The target is a radical SAM core domain-containing protein from the Terrabacteria group, and the sequence used may cover just one domain. The binding site includes its N-terminal strand, the loop and helix that follow, and neighbouring strands and loops.

Target sequence: MTVSTVGLVPAMRRLAGEGLSVTLALSLHAPDDELRDELVPVNQRWKVAEVLDAAWDYASRTGRRVSVEYAMIRDVNDQPWRADLLGRLLSGRLAHVNLIPLNPTPGSRWDASPKPVEREFVRRLREAGVSTTVRDTRGGR

Starting design, a 67-residue helical minibinder: QDFLRFYFYLIQLFELLSEEEAKEKFFKLAEIHGIHDKEEIERIFEEGKELYKKGGLEAFFKLIRNQ

Predicted structure:
Amino acid sequence: MTVSTVGLVPAMRRLAGEGLSVTLALSLHAPDDELRDELVPVNQRWKVAEVLDAAWDYASRTGRRVSVEYAMIRDVNDQPWRADLLGRLLSGRLAHVNLIPLNPTPGSRWDASPKPVEREFVRRLREAGVSTTVRDTRGGR
Amino acid sequence: QDFLRFYFYLIQLFELLSEEEAKEKFFKLAEIHGIHDKEEIERIFEEGKELYKKGGLEAFFKLIRNQ
Repeated sequence: MTVSTVGLVPAMRRLAGEGLSVTLALSLHAPDDELRDELVPVNQRWKVAEVLDAAWDYASRTGRRVSVEYAMIRDVNDQPWRADLLGRLLSGRLAHVNLIPLNPTPGSRWDASPKPVEREFVRRLREAGVSTTVRDTRGGR
Repeated sequence: QDFLRFYFYLIQLFELLSEEEAKEKFFKLAEIHGIHDKEEIERIFEEGKELYKKGGLEAFFKLIRNQ
């Protein structure tokens, strides 16, 4: 079973102590505070470093790997330097990166990252020693 | 269950944001995760809101323990 968080640190620390058999999925979507402050408003209260510290607390207390969720958004968060930064932040940690290609809906202002950009993002994360997969979307309905 | 993963997220949104802001953010997140049926997204949102009213994180932990 998987539960998702945007990085409300007190809730993450509460979950770590509950003795539940769940995987924590952190909706990170950016490795830098400049972008994450814009994409994920909770980042204004708990910065990337604090959110990741809570993720590592979860992993340490539960023995469970944290899934780091990262939507691949064309020209927003898919730059190679962000892959490098994410790799540095996660290297050596009990974590897995799940890259989520967008499946754009009609009228969405966001577009999916091009496949070559996605592949380079994956390559850089893996070179940093970070376990990474690209998740298929659930499909349109 | 996929919808259970979103209740923890929704409770966090309701702690931080107005209902209208939480709904806007949740719809964007749901689309990122591949849920495109707007009626389904609305239903999950309303279920998370009811769970928040019942007791927030405590209600969520009880729900998960009964799974």

At the start, the binder's first helix lay along target M1 to L8, its second reached toward target P41, I100 and W110, and its fourth rested against the target helix carrying A11, R14, L15 and E18. All structures and binding outcomes here are computational estimates, and none was measured.

## Mutant 1: H33V

H33V was predicted to bind more weakly than the starting design and was dropped. Binder H33, in the second helix, had only grazed target S27, E69 and I100. The valine mutant could not be placed reliably on the target, so the contacts left the loss unexplained.

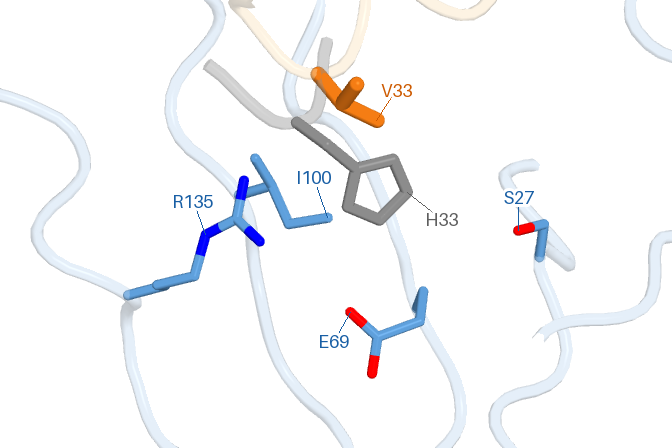
H33V near target S27, E69, I100 and R135, with the old side chain in gray, the new one in orange and target residues in blue. Each close-up shows one of several predicted models, with close polar atoms joined by dashes; the discussion ignores those that don't recur across predictions.

## Mutant 2: K28W

Predicted affinity was higher with K28W, which was carried forward. In the second helix, the lysine had only brushed target W110, whereas the tryptophan lay against both W110 and H29. Its broad ring probably suited these aromatic neighbours better than a flexible, charged chain. Binder Q12 also gained contact with target V6, and binder L16 with target W46.

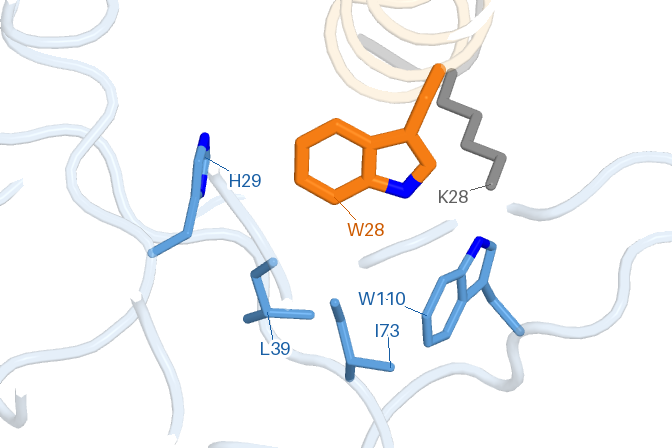
K28W with target H29, L39, I73 and W110.

## Mutant 3: H36T

H36T was predicted to be tolerated, about level with the best design so far, and was not kept. This loop histidine lightly touched target N103 and T105, and threonine retained only the touch on T105, suggesting that the ring contributed little.

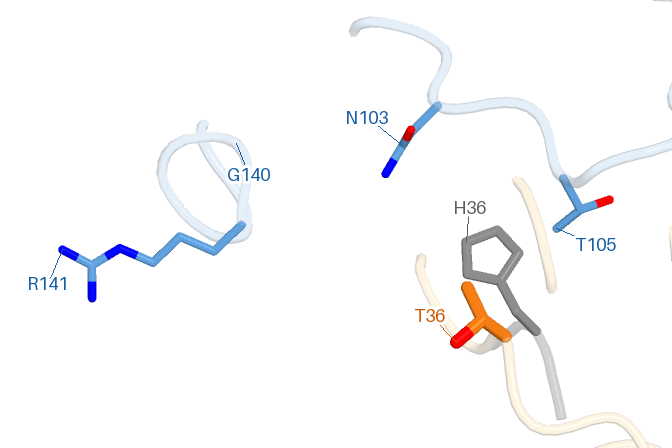
H36T beside target N103 and T105.

## Mutant 4: I32D/I64L

The pair I32D/I64L was predicted to be very damaging and was discarded. Binder I32, in the second helix, had rested against target A71 and L102, and I64, in the fourth, against target M1 and L20. No dependable model of the mutant complex emerged. Placing a carboxylate among nonpolar side chains was a plausible cost, but neither edit was tried alone.

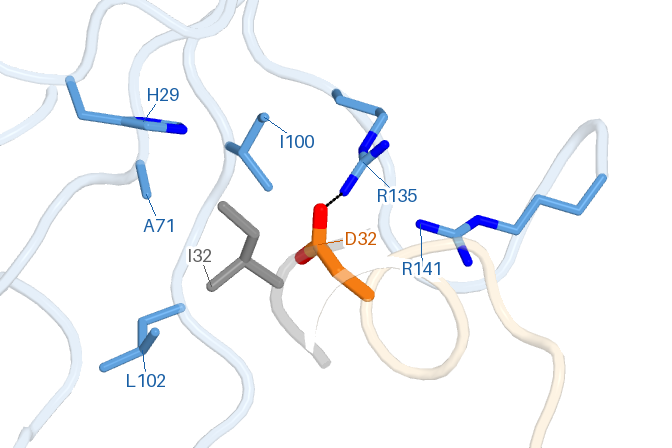
I32D among target H29, A71, I100 and L102.

## Mutant 5: R5N/F60Y

R5N/F60Y lowered predicted affinity and was dropped. Binder R5, in the first helix, had lain along target T2 and V3 and hydrogen-bonded to S4, while binder F60, in the fourth, also met target V3. Asparagine has less reach and tyrosine adds a polar hydroxyl. Either might have disturbed the fit to this strand, though the mutant's placement was uncertain.

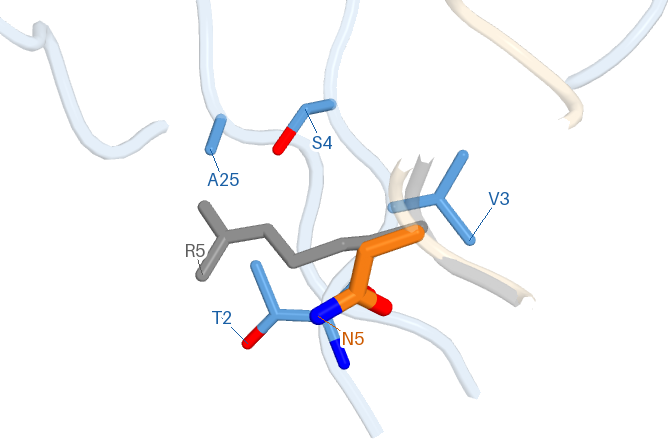
R5N with target T2, V3, S4 and A25.

## Mutant 6: R5K/F8I

With R5K/F8I, the binder was predicted to bind more weakly, and neither edit was kept. Binder F8, a helical turn from R5, had covered a largely nonpolar patch formed by target V3, T5, A11 and L15. The new contacts could not be established. Because the edits preserved charge and hydrophobic character, shape or hydrogen-bond geometry may have mattered at one or both positions.

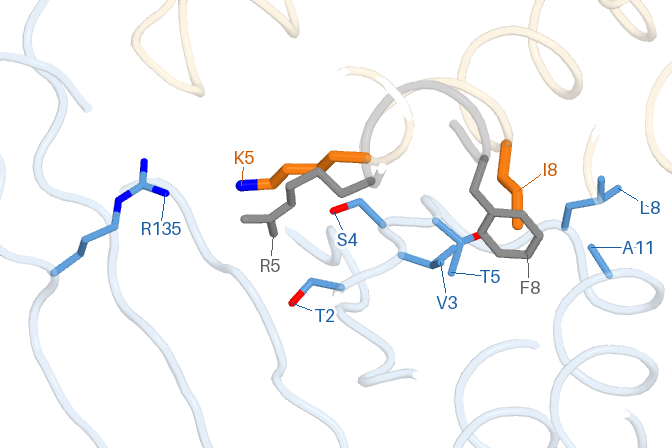
R5K/F8I with target T2, V3, S4, T5 and A11.

## Mutant 7: D2N

D2N left predicted affinity essentially unchanged and was not adopted. Neither aspartate nor asparagine made a lasting target contact from this spot near the binder's N-terminus, consistent with the charge mattering little there.

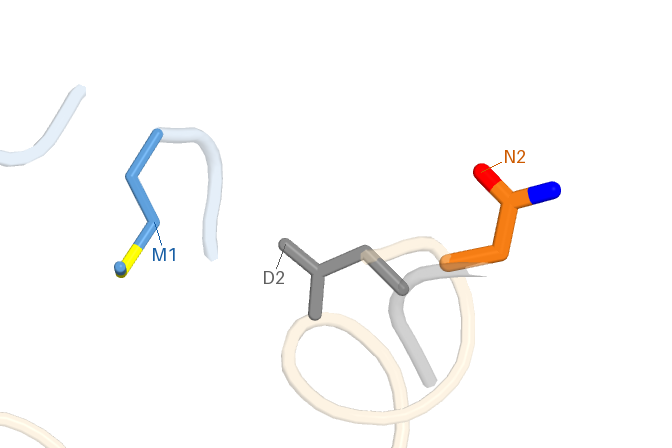
D2N and target M1.

## Mutant 8: F8I/Y9R

Predicted affinity was far lower for F8I/Y9R, which was discarded. Next to binder F8 in the first helix, Y9 had lain along target S4, T5 and V6 and hydrogen-bonded to target S27. Removing both rings may have stripped away much of the surface that fitted the target's strand, but the model was too uncertain to show the new contacts.

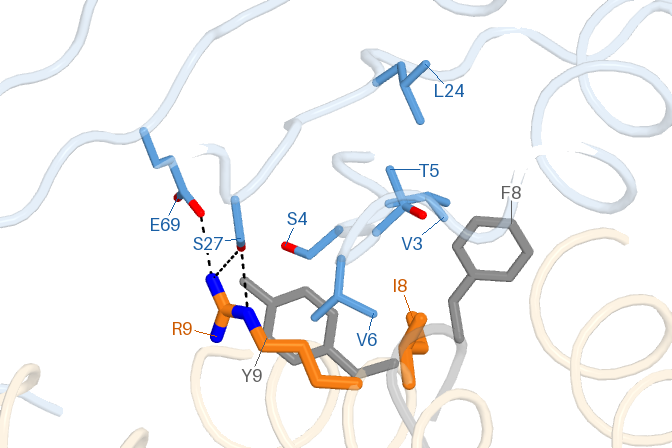
F8I/Y9R with target V3, S4, T5, V6 and S27.

## Mutant 9: Q12M/L16W

Q12M/L16W was predicted to be damaging and was set aside. In the first helix, Q12 had hydrogen-bonded to target T5 and the backbone of target L8, while binder L16 nestled against target L8, V42, R45 and W46. Methionine cannot reproduce those bonds, and tryptophan may have been too bulky. Without a trustworthy bound structure, both explanations stayed tentative.

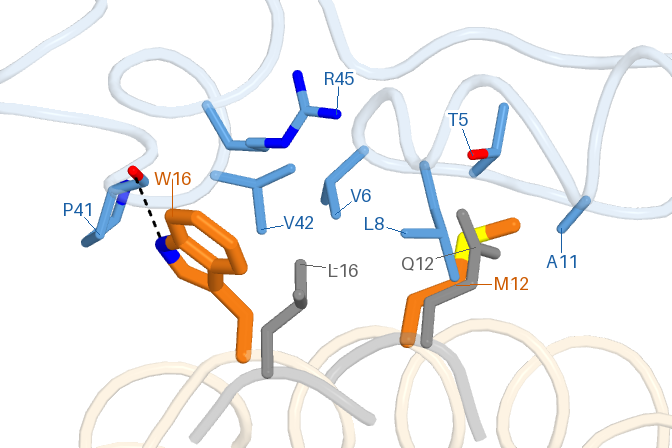
Q12M/L16W with target T5, L8, V42 and R45.

## Mutant 10: F8I

On its own, F8I was predicted to bind more weakly and was not kept. Isoleucine still met target V3 and T5 and picked up L8, but no longer reached A11 or L15. Binder Q12 also lost its hydrogen bond to the backbone of target L8, and binder E15 lost contact with the same residue. The phenyl ring therefore seemed to bridge the target's strand and helix while keeping its own neighbours seated.

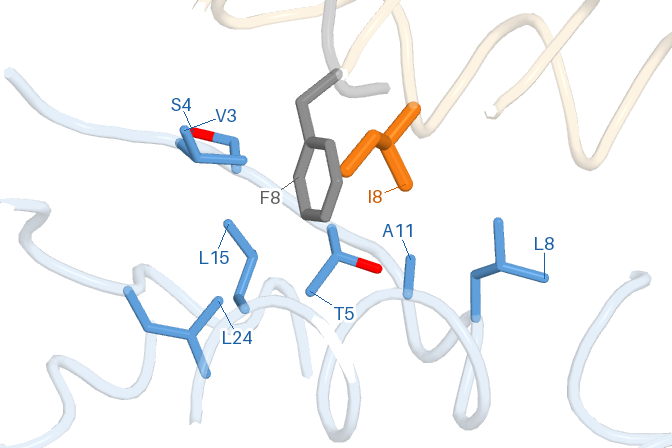
F8I among target V3, T5, L8, A11 and L15.

## Mutant 11: R5S/Q12M

R5S/Q12M gave lower predicted affinity and was dropped. Both edits replaced first-helix side chains that had made hydrogen bonds, R5 to target S4 and Q12 to target T5 and the L8 backbone. Losing these polar anchors was a reasonable explanation, although the mutant's binding mode was unresolved and the edits' effects could not be separated.

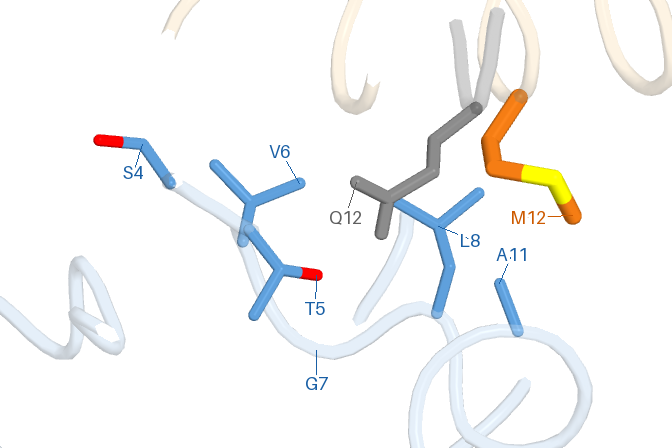
Q12M with target T5, V6, G7 and L8.

## Mutant 12: L29E/I64V

L29E/I64V was predicted to bind much more tightly, and both edits joined K28W in the best design so far. In the second helix, leucine had only skimmed target V6, S27 and H29, whereas glutamate hydrogen-bonded to S27 and H29. Binder V64 kept the isoleucine's contacts with target M1 and L20. The new polar pairing offered a likely reason for the gain, but the valine may also have contributed.

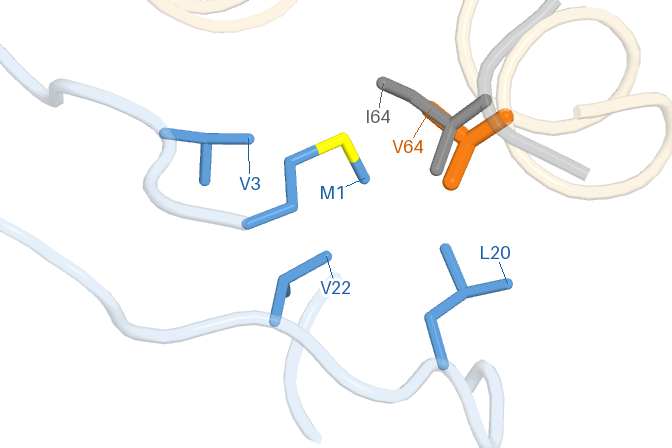
I64V with target M1, V3, L20 and V22.

## Mutant 13: E29A

E29A was predicted to be damaging, so the glutamate stayed. Alanine gave up the hydrogen bonds to target S27 and H29 and made no persistent contact, and binder I32 also lost touch with target H29. This single edit supported a role for the carboxylate as a partner to those polar side chains.

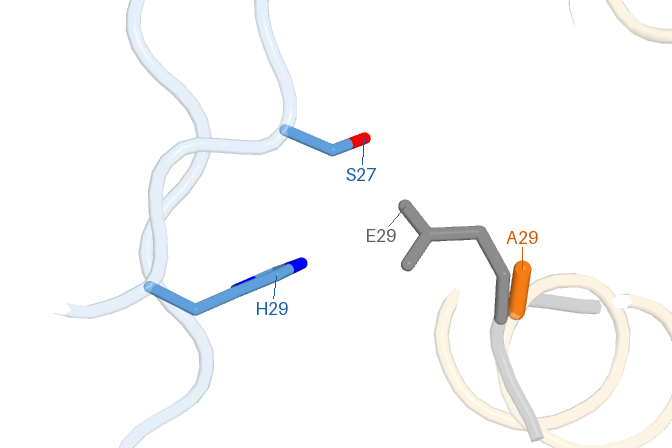
E29A beside target S27 and H29.

## Mutant 14: Q12E

Q12E was predicted to be advantageous and was carried forward. Glutamate kept the hydrogen bonds to target T5 and the L8 backbone and added one to the backbone of target V6, though contact with target A11 lapsed. A carboxylate accepts hydrogen bonds through both oxygens, which probably suited the backbone NH groups of this target loop.

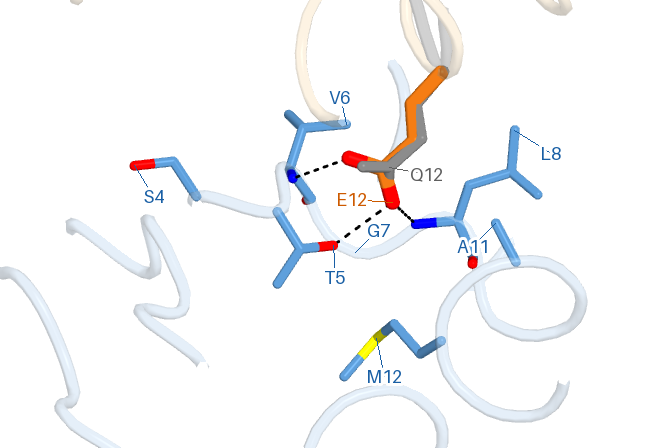
Q12E with target T5, V6, G7, L8 and A11.

## Mutant 15: Y9V/E12I

The Y9V/E12I mutant was predicted to bind far more weakly and was discarded. Valine preserved the backbone hydrogen bond with target S4 but no longer rested against that residue. Isoleucine still touched target T5 and L8 but made none of the glutamate's hydrogen bonds. Elsewhere, binder R5 lost a salt bridge to target E69, and binder L13 and E15 lost contact with target V6 and L8, respectively, suggesting a poorer fit along the first helix.

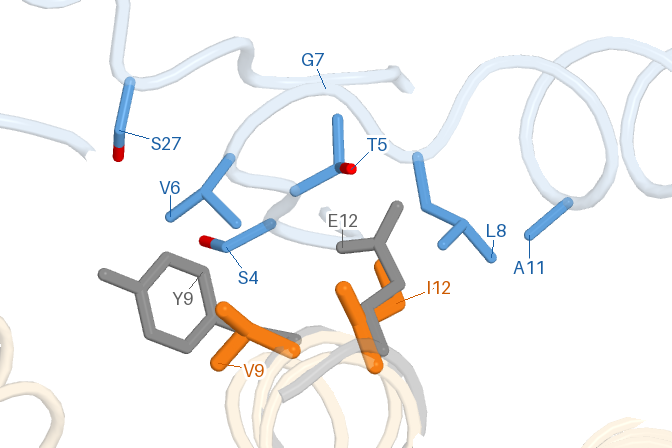
Y9V/E12I with target S4, T5, V6 and L8.

## Mutant 16: K25Q

Predicted affinity hardly moved with K25Q, which was not retained. The second-helix lysine had hydrogen-bonded to the backbone of target L39 and leaned on P41. Glutamine only grazed target L39, V40 and P41, so the lysine's contacts appeared dispensable.

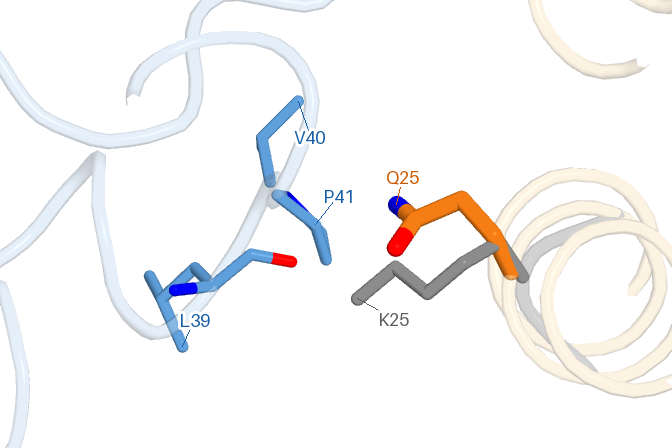
K25Q beside target L39, V40 and P41.

## Mutant 17: L16V

L16V was predicted to be tolerated but brought no gain, and the leucine stayed. The shorter valine kept contact with target W46 while losing L8 and V42, implying that a smaller nonpolar group sufficed in this part of the first helix.

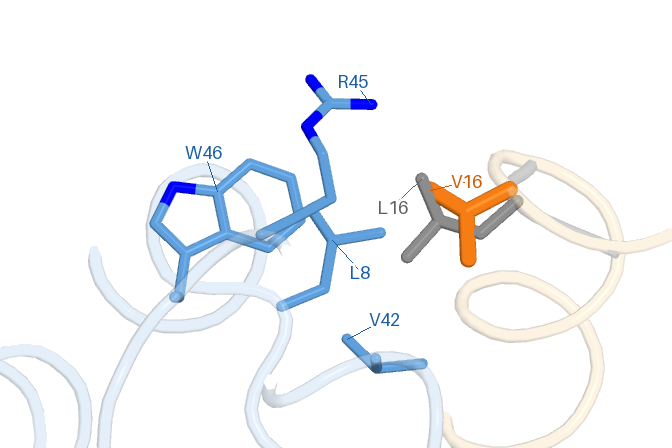
L16V with target L8, V42, R45 and W46.

## Mutant 18: E12R/E15D

E12R/E15D sharply lowered predicted affinity and was dropped. Arginine touched only target L8, forfeiting the hydrogen bonds to T5 and the loop backbone. The shorter aspartate lost contact with target L8, and binder L13 with target V6. A long, positive hydrogen-bond donor was probably a poor match for this loop, although E15D may have shared the cost.

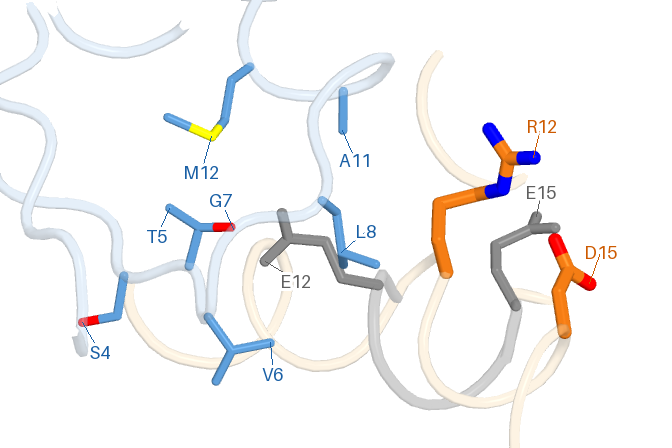
E12R/E15D with target T5, V6, G7 and L8.

## Mutant 19: Y9M/K25Q

Y9M/K25Q was predicted to bind about as tightly as the best design so far and was not adopted. Methionine kept the backbone hydrogen bond with target S4 and lay against S4 and V6, though no longer T5. Binder Q25 here preserved the bond to the backbone of target L39. An aromatic ring thus seemed unnecessary at binder position 9 when a long nonpolar chain took its place.

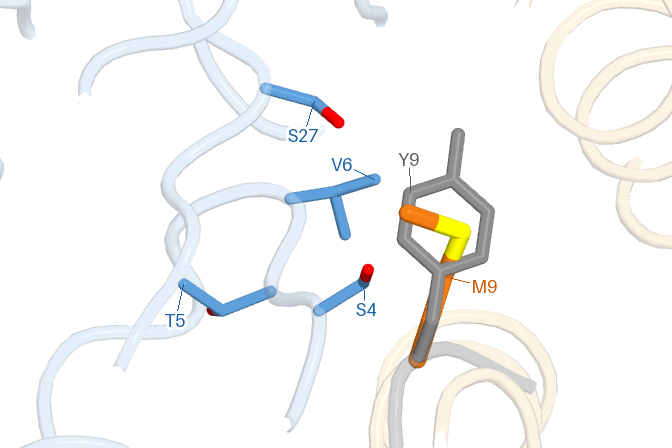
Y9M with target S4, T5, V6 and S27.

## The final design

The best design overall was mutant 14, carrying Q12E/K28W/L29E/I64V. It was predicted to bind much more tightly than the starting design, and its interface was modelled with confidence.

Final sequence: QDFLRFYFYLIELFELLSEEEAKEKFFWEAEIHGIHDKEEIERIFEEGKELYKKGGLEAFFKLVRNQ

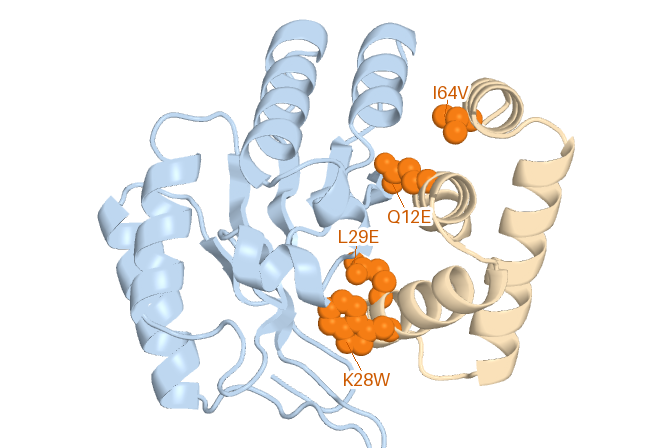
The whole final complex, with the target in pale blue, the binder in pale orange and the side chains changed by Q12E/K28W/L29E/I64V as orange spheres.

## What this target wants from a binder

The predictions favored a first helix fitted closely to the target's N-terminal strand and loop. Phenylalanine at binder position 8 spanned target V3, T5, A11 and L15, and glutamate at position 12 hydrogen-bonded to target T5 and the backbone of V6 and L8. In the second helix, they favored a large aromatic at position 28, against target H29 and W110, and a carboxylate at position 29, facing target S27 and H29.

Evidence from paired edits more tentatively supported keeping arginine at binder position 5, tyrosine or methionine at 9, and nonpolar side chains at 32, 60 and 64. Positions 2, 16, 25 and 36 accepted modest edits without predicted benefit. The predictions argued against F8I, E29A and H33V individually, and against combinations that put a nonpolar or positive residue at binder position 12, valine or arginine at 9, or aspartate at 32.